How does a binder grip a site made of short side chains, polar groups, exposed backbone and scattered hydrophobic patches? It has to fit the greasy spots closely while replacing the hydrogen bonds that the polar groups make with water. That is the problem posed to a nanobody by the helices and loops of phosphoribosyl-ATP pyrophosphatase from Actinomycetes.

The target sequence is: MKTFESLFAELSEKAANQTPGSLTVDELGKGTHFIGKKIIEEAGETWIAAEYEGAERTAEEMSQLIYHLQVMMIDRGITLDDIYKNL

The starting nanobody is: QVQLVESGGGLVQAGASLRLSCAASGSISSSGRITMGWYRQAPGKQRELVAAIDLDDGSTNYADSVKGRFTISRDRAKNMVYLQMNSLKPEDTAVYYCNFFQLTELSIENSWGQGTQVTVSS

Predicted structure:
């Protein structure tokens, strides 16, 4: 079971290790424009799932959206505290 | 923040060697692990990892396409990393970017250089 915090810690560690073949390292290497396109893609899939595919599928797509938001956080040097102070 | 300056690119023939250098300067935290590396972007392609090195323990990672031909090394005293590129092939033609990544308890630094062109002619 992962939380928003434990996932962010895991992704940050993967980024720091720069391991070839890691999805996180790959997307960070491609850069902000690529990660941004993934965010839009997953947001769209979330919307479609909510309209037509049901709660289980919607939660799966939301989880993918959260993943890519966290990759963007790492890409831009945005921490958990940066997010939480705006909530 | 951290500023990165790459050098050493150029135009060479297939089979030749080049050595890239990257110097990091600016506000570098004294805590947290530092990883530096080289990425490359060929025309019409995505930027991809070439090689990375941990500045503290010296451990390295390489893309499969460069193993045995490229060697990354560091000079911790000068905050520099080097990429020795041997047996260059036309498919190594790209802009090579230096990356600096540092994770501390309170901050994330992810900085990129402006890039240096490497062109390998057949």
């Amino acid at each position: 079971m992962k939380t928003f915090e434990s996932l962010f810690a895991e992704l940050s560690e993967k980024a720091a290790n720069q391991t070839p073949g890691s999805l996180t390292v790959d997307e960070l290497g491609k850069g902000t424009h690529f990660i941004g396109k993934k965010i839009i893609e997953e947001a769209g899939e979330t919307w479609i799932a909510a309209e037509y595919e049901g709660a289980e599928r919607t939660a799966e797509e939301m989880s993918q959206l959260i993943y890519h938001l966290q990759v963007m956080m790492i890409d831009r040097g945005i921490t958990l505290d940066d997010i939480y102070k705006n909530l | 923040q951290v500023q990165l300056v790459e050098s050493g690119g150029g135009l060479v023939q297939a089979g030749a060697s080049l050595r890239l250098s990257c110097a990091a300067s600016g506000s570098i935290s004294s805590s947290g692990r530092i990883t530096m590396g080289w990425y490359r972007q060929a025309p019409g392609k995505q930027r991809e990892l070439v090689a990375a090195i941990d500045l503290d323990d010296g451990s390295t990672n390489y893309a499969d396409s460069v193993k045995g031909r490229f060697t990354i090394s560091r000079d911790r005293a000068k905050n520099m990393v080097y990429l020795q590129m041997n047996s260059l092939k036309p498919e190594d033609t790209a802009v090579y970017y230096c990356n600096f990544f540092q994770l501390t308890e309170l901050s994330i630094e992810n900085s990129w250089g402006q890039g240096t062109q490497v062109t390998v002619s057949s």

All structures and outcomes here are computer predictions, with nothing measured in a lab. Numbering runs sequentially along each chain, not by an antibody scheme, and residues are the nanobody's unless marked as the target's.

## Round 1: Leu106

Leu106, in the CDR3 loop, only grazes target Thr79. With threonine in place of Leu106, is predicted binding better than in the starting design, worse or the same?

Better, and the change is carried forward. Thr106 grazes the same residue, so contacts do not explain the gain. A smaller polar side chain may suit this edge of the interface.

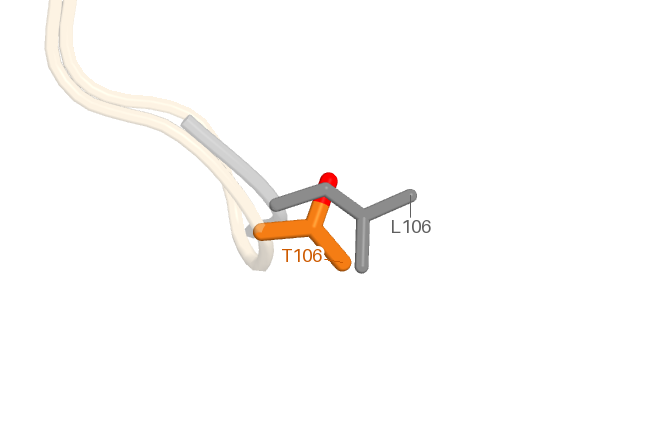
Threonine (orange) in place of Leu106 (gray), with no target residue, blue in other close-ups, near enough to draw. In every panel, a dashed line is a polar contact in that particular model; the text goes by what most predictions agree on, which may be fewer bonds.

## Round 2: Asp56

Asp56, in CDR2, has no lasting contact with the target. True or false: glycine in place of Asp56 would outperform the best design so far?

False; it is predicted to underperform badly and is dropped. Gly56 makes no steady contact either, and Asn61 gains a hydrogen bond to the backbone of target Gln18. Neither fact accounts for the loss.

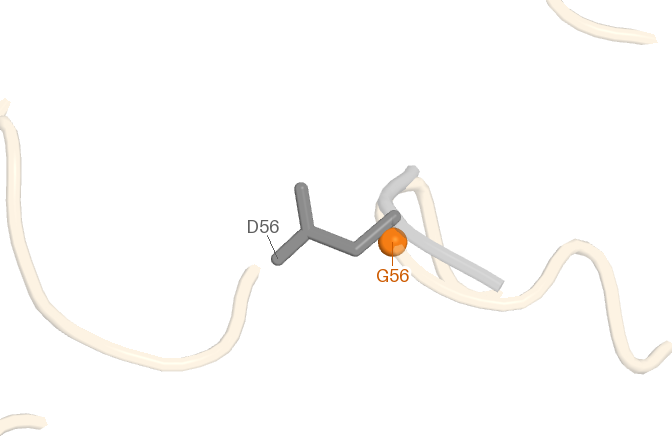
Glycine in place of Asp56, with no target residue near enough to draw.

## Round 3: Ser59

Ser59, also in CDR2, has no regular partner on the target. Does lysine in place of Ser59 gain or lose affinity against the best design so far?

It loses a great deal of predicted affinity, so serine stays. Lysine finds no partner either, leaving the cause unclear.

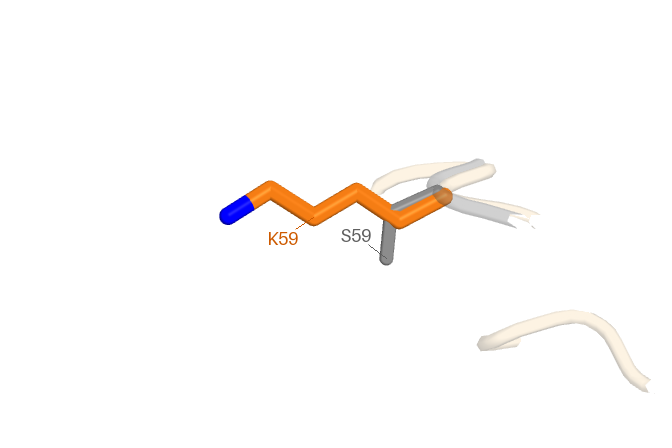
Lysine in place of Ser59, with no target residue close enough to show.

## Round 4: Arg33 and Phe101

Arg33, in CDR1, forms a salt bridge with target Glu13, lies against target Ala16 and Asn17, and hydrogen-bonds to that asparagine. Phe101, in CDR3, covers target Ala15, Ala16 and Ile74. Which way does predicted affinity move with glycine in place of Arg33 and aspartate in place of Phe101?

Sharply downward, and neither change is kept. The nanobody can no longer be placed reliably on the target. Losing a salt bridge and putting a charge on a hydrophobic patch could both hurt, but this round cannot separate them.

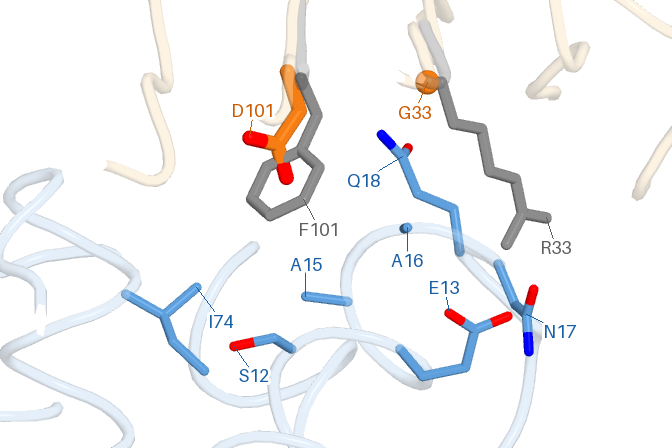
Glycine in place of Arg33 and aspartate in place of Phe101, laid onto the earlier pose beside target Glu13, Ala15, Ala16, Asn17 and Ile74.

## Round 5: Thr106

Thr106 brushes target Thr79. Is histidine in place of Thr106 better than the best design so far, worse or the same?

Worse in predicted binding, so threonine remains. Histidine makes the same faint contact. Threonine has now beaten two larger residues, hinting that size matters here, though the contacts show no reason.

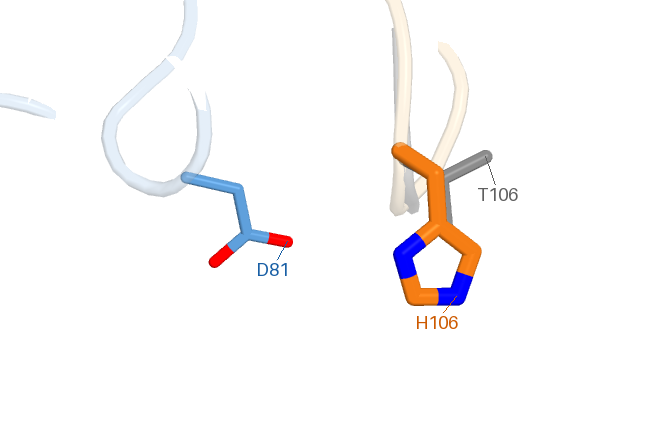
Histidine in place of Thr106, shown with target Asp81.

## Round 6: Asp56 and Ser59

Neither of these residues holds on to the target. True or false: glycine in place of Asp56 together with lysine in place of Ser59 would outperform the best design so far?

False; the two designs are predicted to roughly tie, and the pair is not adopted. Both positions still lack steady contacts. Each change is very damaging alone, so their effects do not simply add, for reasons the contacts do not reveal.

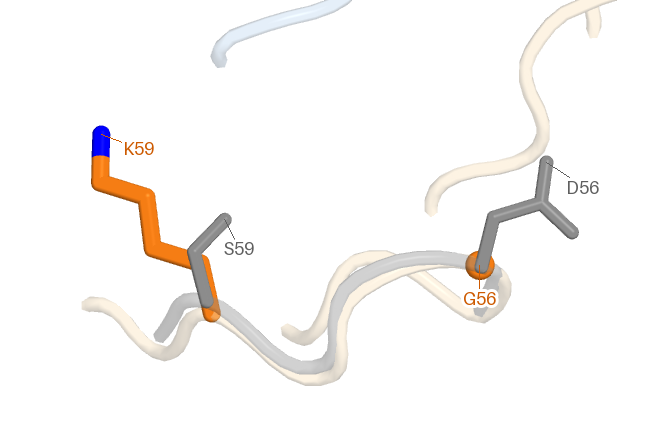
Glycine in place of Asp56 and lysine in place of Ser59, with no target residue within drawing range.

## Round 7: Ile108

Ile108, in CDR3, nestles against target Phe8, Ile74 and Gly77. Does serine in place of Ile108 gain or lose affinity?

It loses heavily in the prediction and is discarded. No dependable binding arrangement emerges. Serine is probably too small and polar to cover this hydrophobic patch.

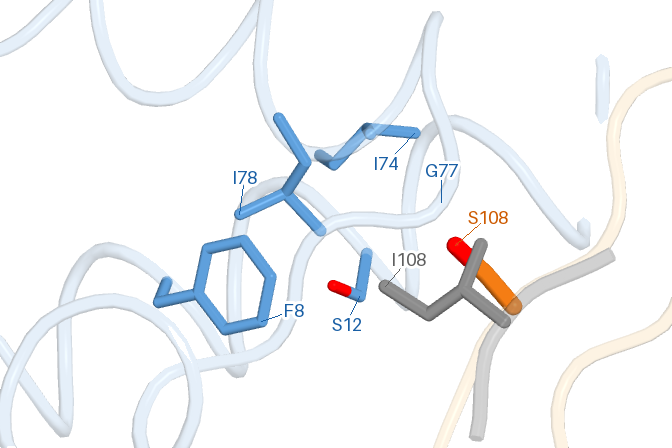
Serine in place of Ile108, with target Phe8, Ser12, Ile74, Gly77 and Ile78.

## Round 8: Phe101

The ring of Phe101 rests on target Ala15, Ala16 and Ile74. Which way does modelled affinity move with valine in place of Phe101?

Far downward, so phenylalanine stays. Valine reaches only target Ala16. Leu103 picks up that alanine too, Ile108 trades target Phe8 for target Ser12, and Arg33 stops packing against target Ala16 and Asn17. The smaller side chain seems to underfill the space and unsettle its neighbors.

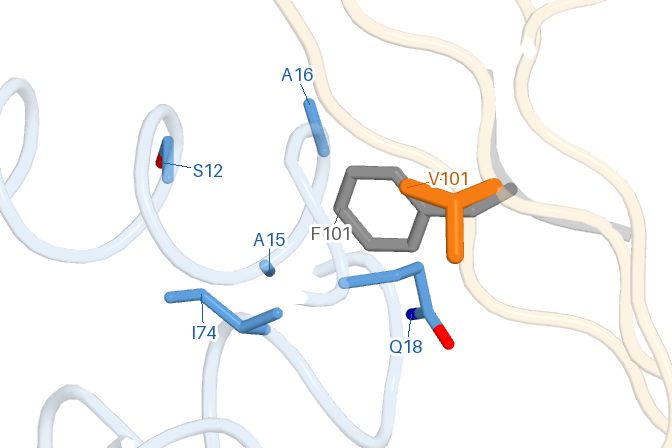
Valine in place of Phe101, with target Ser12, Ala15, Ala16, Gln18 and Ile74.

## Round 9: Gly37 and Leu103

Gly37, in CDR1, just reaches target Gln18, while Leu103, in CDR3, leans on target Ser12. With leucine in place of Gly37 and threonine in place of Leu103, is predicted binding better, worse or the same?

Much worse, and both changes are dropped. The nanobody's position on the target becomes uncertain. Crowding at 37 or lost packing at 103 could be responsible, but neither is isolated.

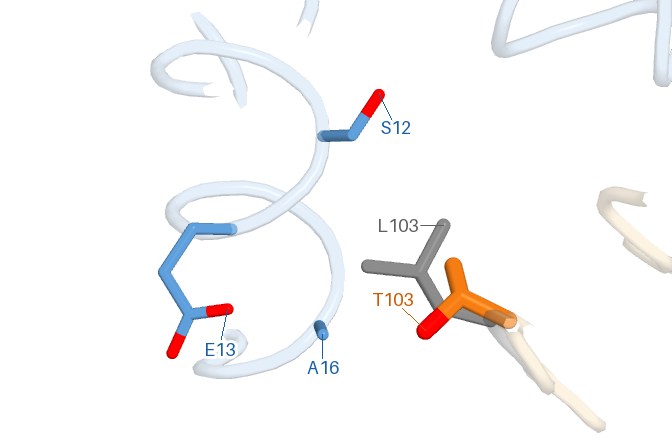
Threonine in place of Leu103, laid onto the earlier pose beside target Ser12, Glu13 and Ala16.

## Round 10: Phe101 and Leu103

Phe101 meets target Ala15, Ala16 and Ile74, and Leu103 meets target Ser12. True or false: tyrosine in place of Phe101 with serine in place of Leu103 would outperform the best design so far?

False; the variant is expected to fall far short and is set aside. It yields no trustworthy model of the complex. Both changes bring hydroxyl groups to hydrophobic positions, which may be costly, but the blame cannot be assigned to either.

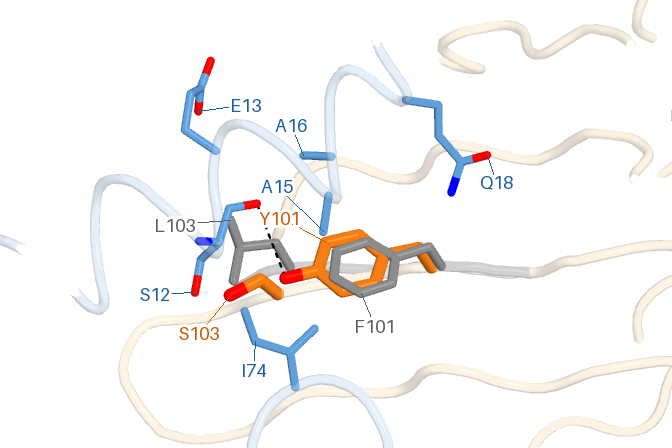
Tyrosine in place of Phe101 and serine in place of Leu103, with target residues including Ser12, Ala15, Ala16 and Ile74.

## Round 11: Phe101

Phe101 spans from target Ala15 and Ala16 to target Ile74. Does isoleucine in place of Phe101 gain or lose affinity?

It loses much of its computed affinity and is not kept. Isoleucine holds both alanines and adds target Gln18 but misses target Ile74. Asn99 loses its hydrogen bond to target Gln18, and Leu103 and Ile108 shift contacts as they do with valine. Hydrophobicity alone seems insufficient without the ring's reach and flat shape.

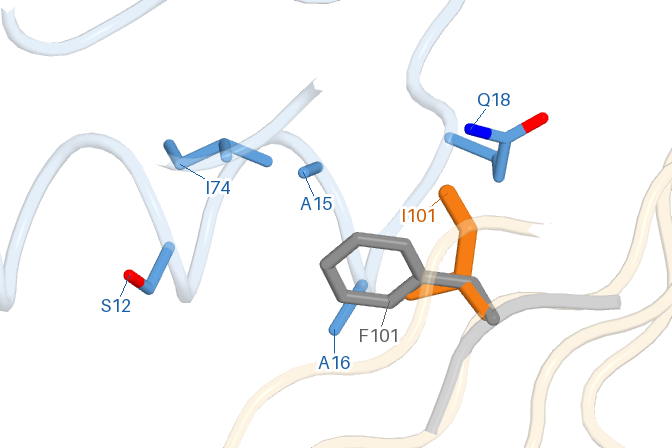
Isoleucine in place of Phe101, with target Ser12, Ala15, Ala16, Gln18 and Ile74.

## Round 12: Glu109

Glu109, in CDR3, makes no sustained contact with the target. Which way does predicted affinity move with threonine in place of Glu109?

Upward, and Thr109 joins Thr106 in the best design so far. It forms no steady contact that would explain the gain. Threonine favors extended backbones and might steady the neighboring Ile108 and Asn110, which do touch the target.

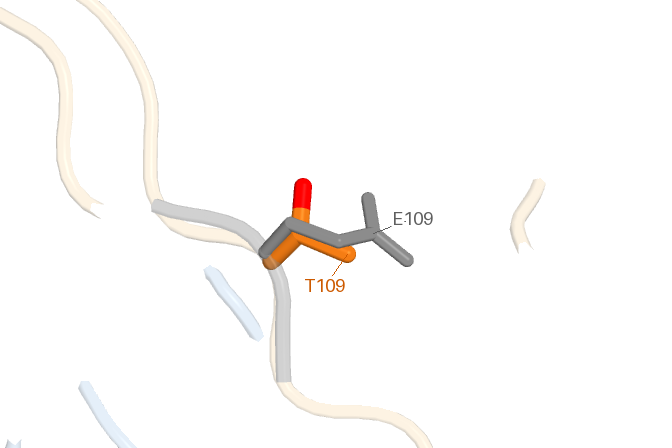
Threonine in place of Glu109, with no target residue near enough to draw.

## Round 13: Gly37

In the best design so far, Gly37 has no consistent target contact. With arginine in place of Gly37, is modelled binding better, worse or the same?

Far worse, so glycine remains. Arginine hydrogen-bonds to the backbone of target Ala15 and presses against target Gln18. However, packing is lost between Arg33 and target Ala16, Thr35 and target Gln18, and Leu49 and target Pro20. The added bulk probably disturbs a close fit, costing more than its new contacts earn.

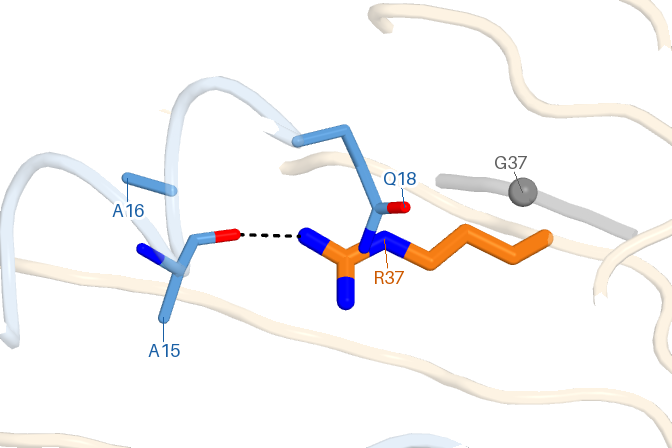
Arginine in place of Gly37, with target Ala15, Ala16 and Gln18.

## Round 14: Arg33

Arg33 pairs with target Glu13, hydrogen-bonds to target Asn17 and lies along target Ala16 and Asn17. True or false: leucine in place of Arg33 would outperform the best design so far?

False; it is predicted to bind far less well, and arginine stays. Leucine only skims target Glu13 and Ala16. It can form neither the salt bridge nor the hydrogen bond, which likely explains the loss.

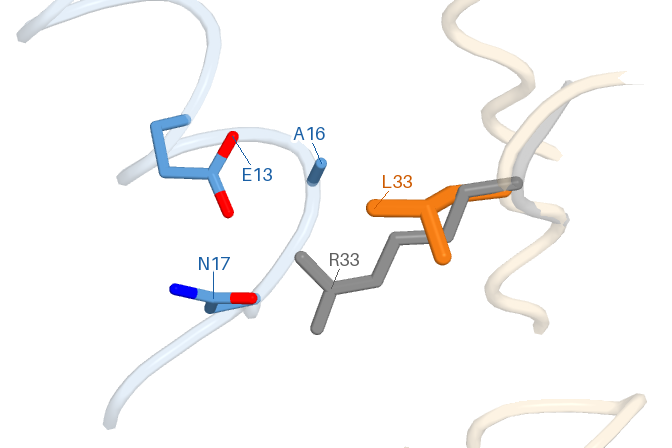
Leucine in place of Arg33, with target Glu13, Ala16 and Asn17.

## Round 15: Arg33 and Ser107

Arg33 engages target Glu13, Ala16 and Asn17, while Ser107, in CDR3, lightly meets target Thr79. With tyrosine in place of Arg33 and glutamine in place of Ser107, does the nanobody gain or lose affinity?

It suffers a large predicted loss, and neither change survives. No convincing bound structure appears. Removing arginine's charge is a plausible cause, given the leucine result, but glutamine may contribute.

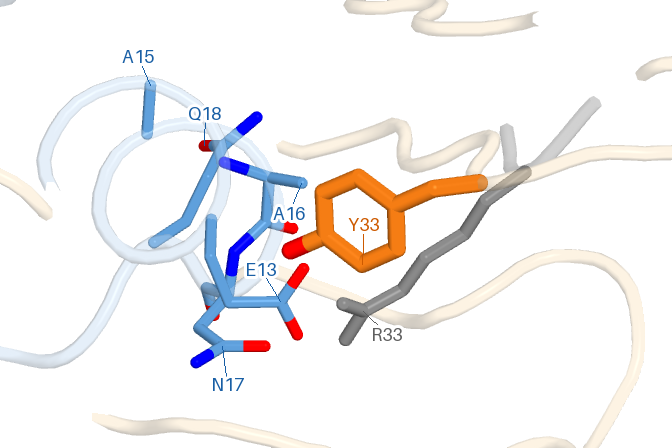
Tyrosine in place of Arg33, laid onto the earlier pose beside target Glu13, Ala15, Ala16, Asn17 and Gln18.

## Round 16: Ser29 and Asp56

Neither Ser29, in CDR1, nor Asp56 stays in touch with the target. Which way does predicted affinity move with leucine in place of Ser29 and glycine in place of Asp56?

Upward, and both are carried forward. Neither new residue makes a steady contact, so the gain is unexplained. Gly56 alone is harmful in an earlier design, but Leu29 is never tried alone, so the credit belongs to the pair.

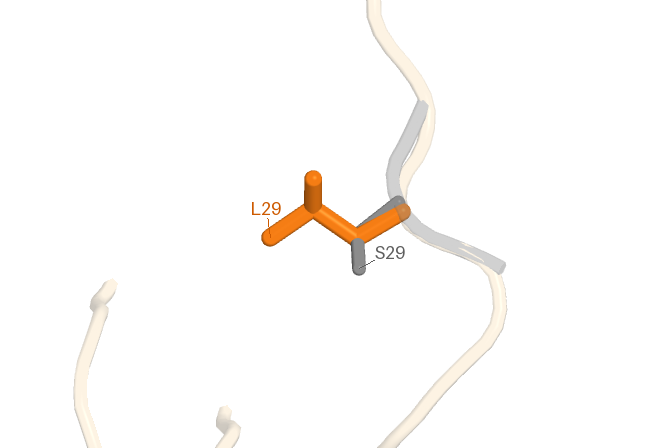
Leucine in place of Ser29, with no target residue close enough to show.

## Which design comes out on top?

The overall best carries Leu29, Gly56, Thr106 and Thr109. It is predicted to bind far better than the start, with a confidently modelled interface.

Its sequence is: QVQLVESGGGLVQAGASLRLSCAASGSILSSGRITMGWYRQAPGKQRELVAAIDLGDGSTNYADSVKGRFTISRDRAKNMVYLQMNSLKPEDTAVYYCNFFQLTETSITNSWGQGTQVTVSS

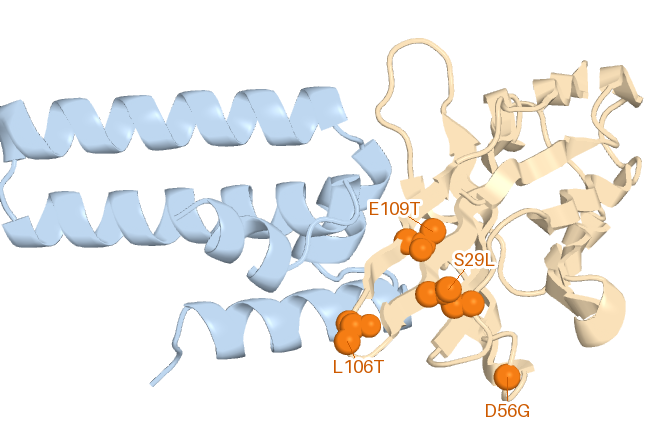
The whole final complex, with the target pale blue, the nanobody pale orange and the side chains that differ from the start as orange spheres.

## What does this target want from a binder?

The predictions favor three anchors: a long, positively charged arginine at 33 for target Glu13 and Asn17, a phenylalanine ring at 101 across target Ala15, Ala16 and Ile74, and a hydrophobic isoleucine at 108 against target Phe8, Ile74 and Gly77. Leu103 adds packing on target Ser12 and Ala16, though it is never changed alone.

Around them lie modelled hydrogen bonds from residues that no round alters. Tyr39 and Asn99 bond to target Gln18, while Thr35, Arg47, Asn61 and Asn110 bond to the target's backbone.

The predictions disfavor bulk at 37, losing the arginine at 33, smaller aliphatic side chains at 101 and a small polar one at 108. They favor keeping this core and adjusting loop positions with little or no contact, as with threonine at 106 and 109. Such changes need checking in combination, since one that hurts alone can be part of an improvement.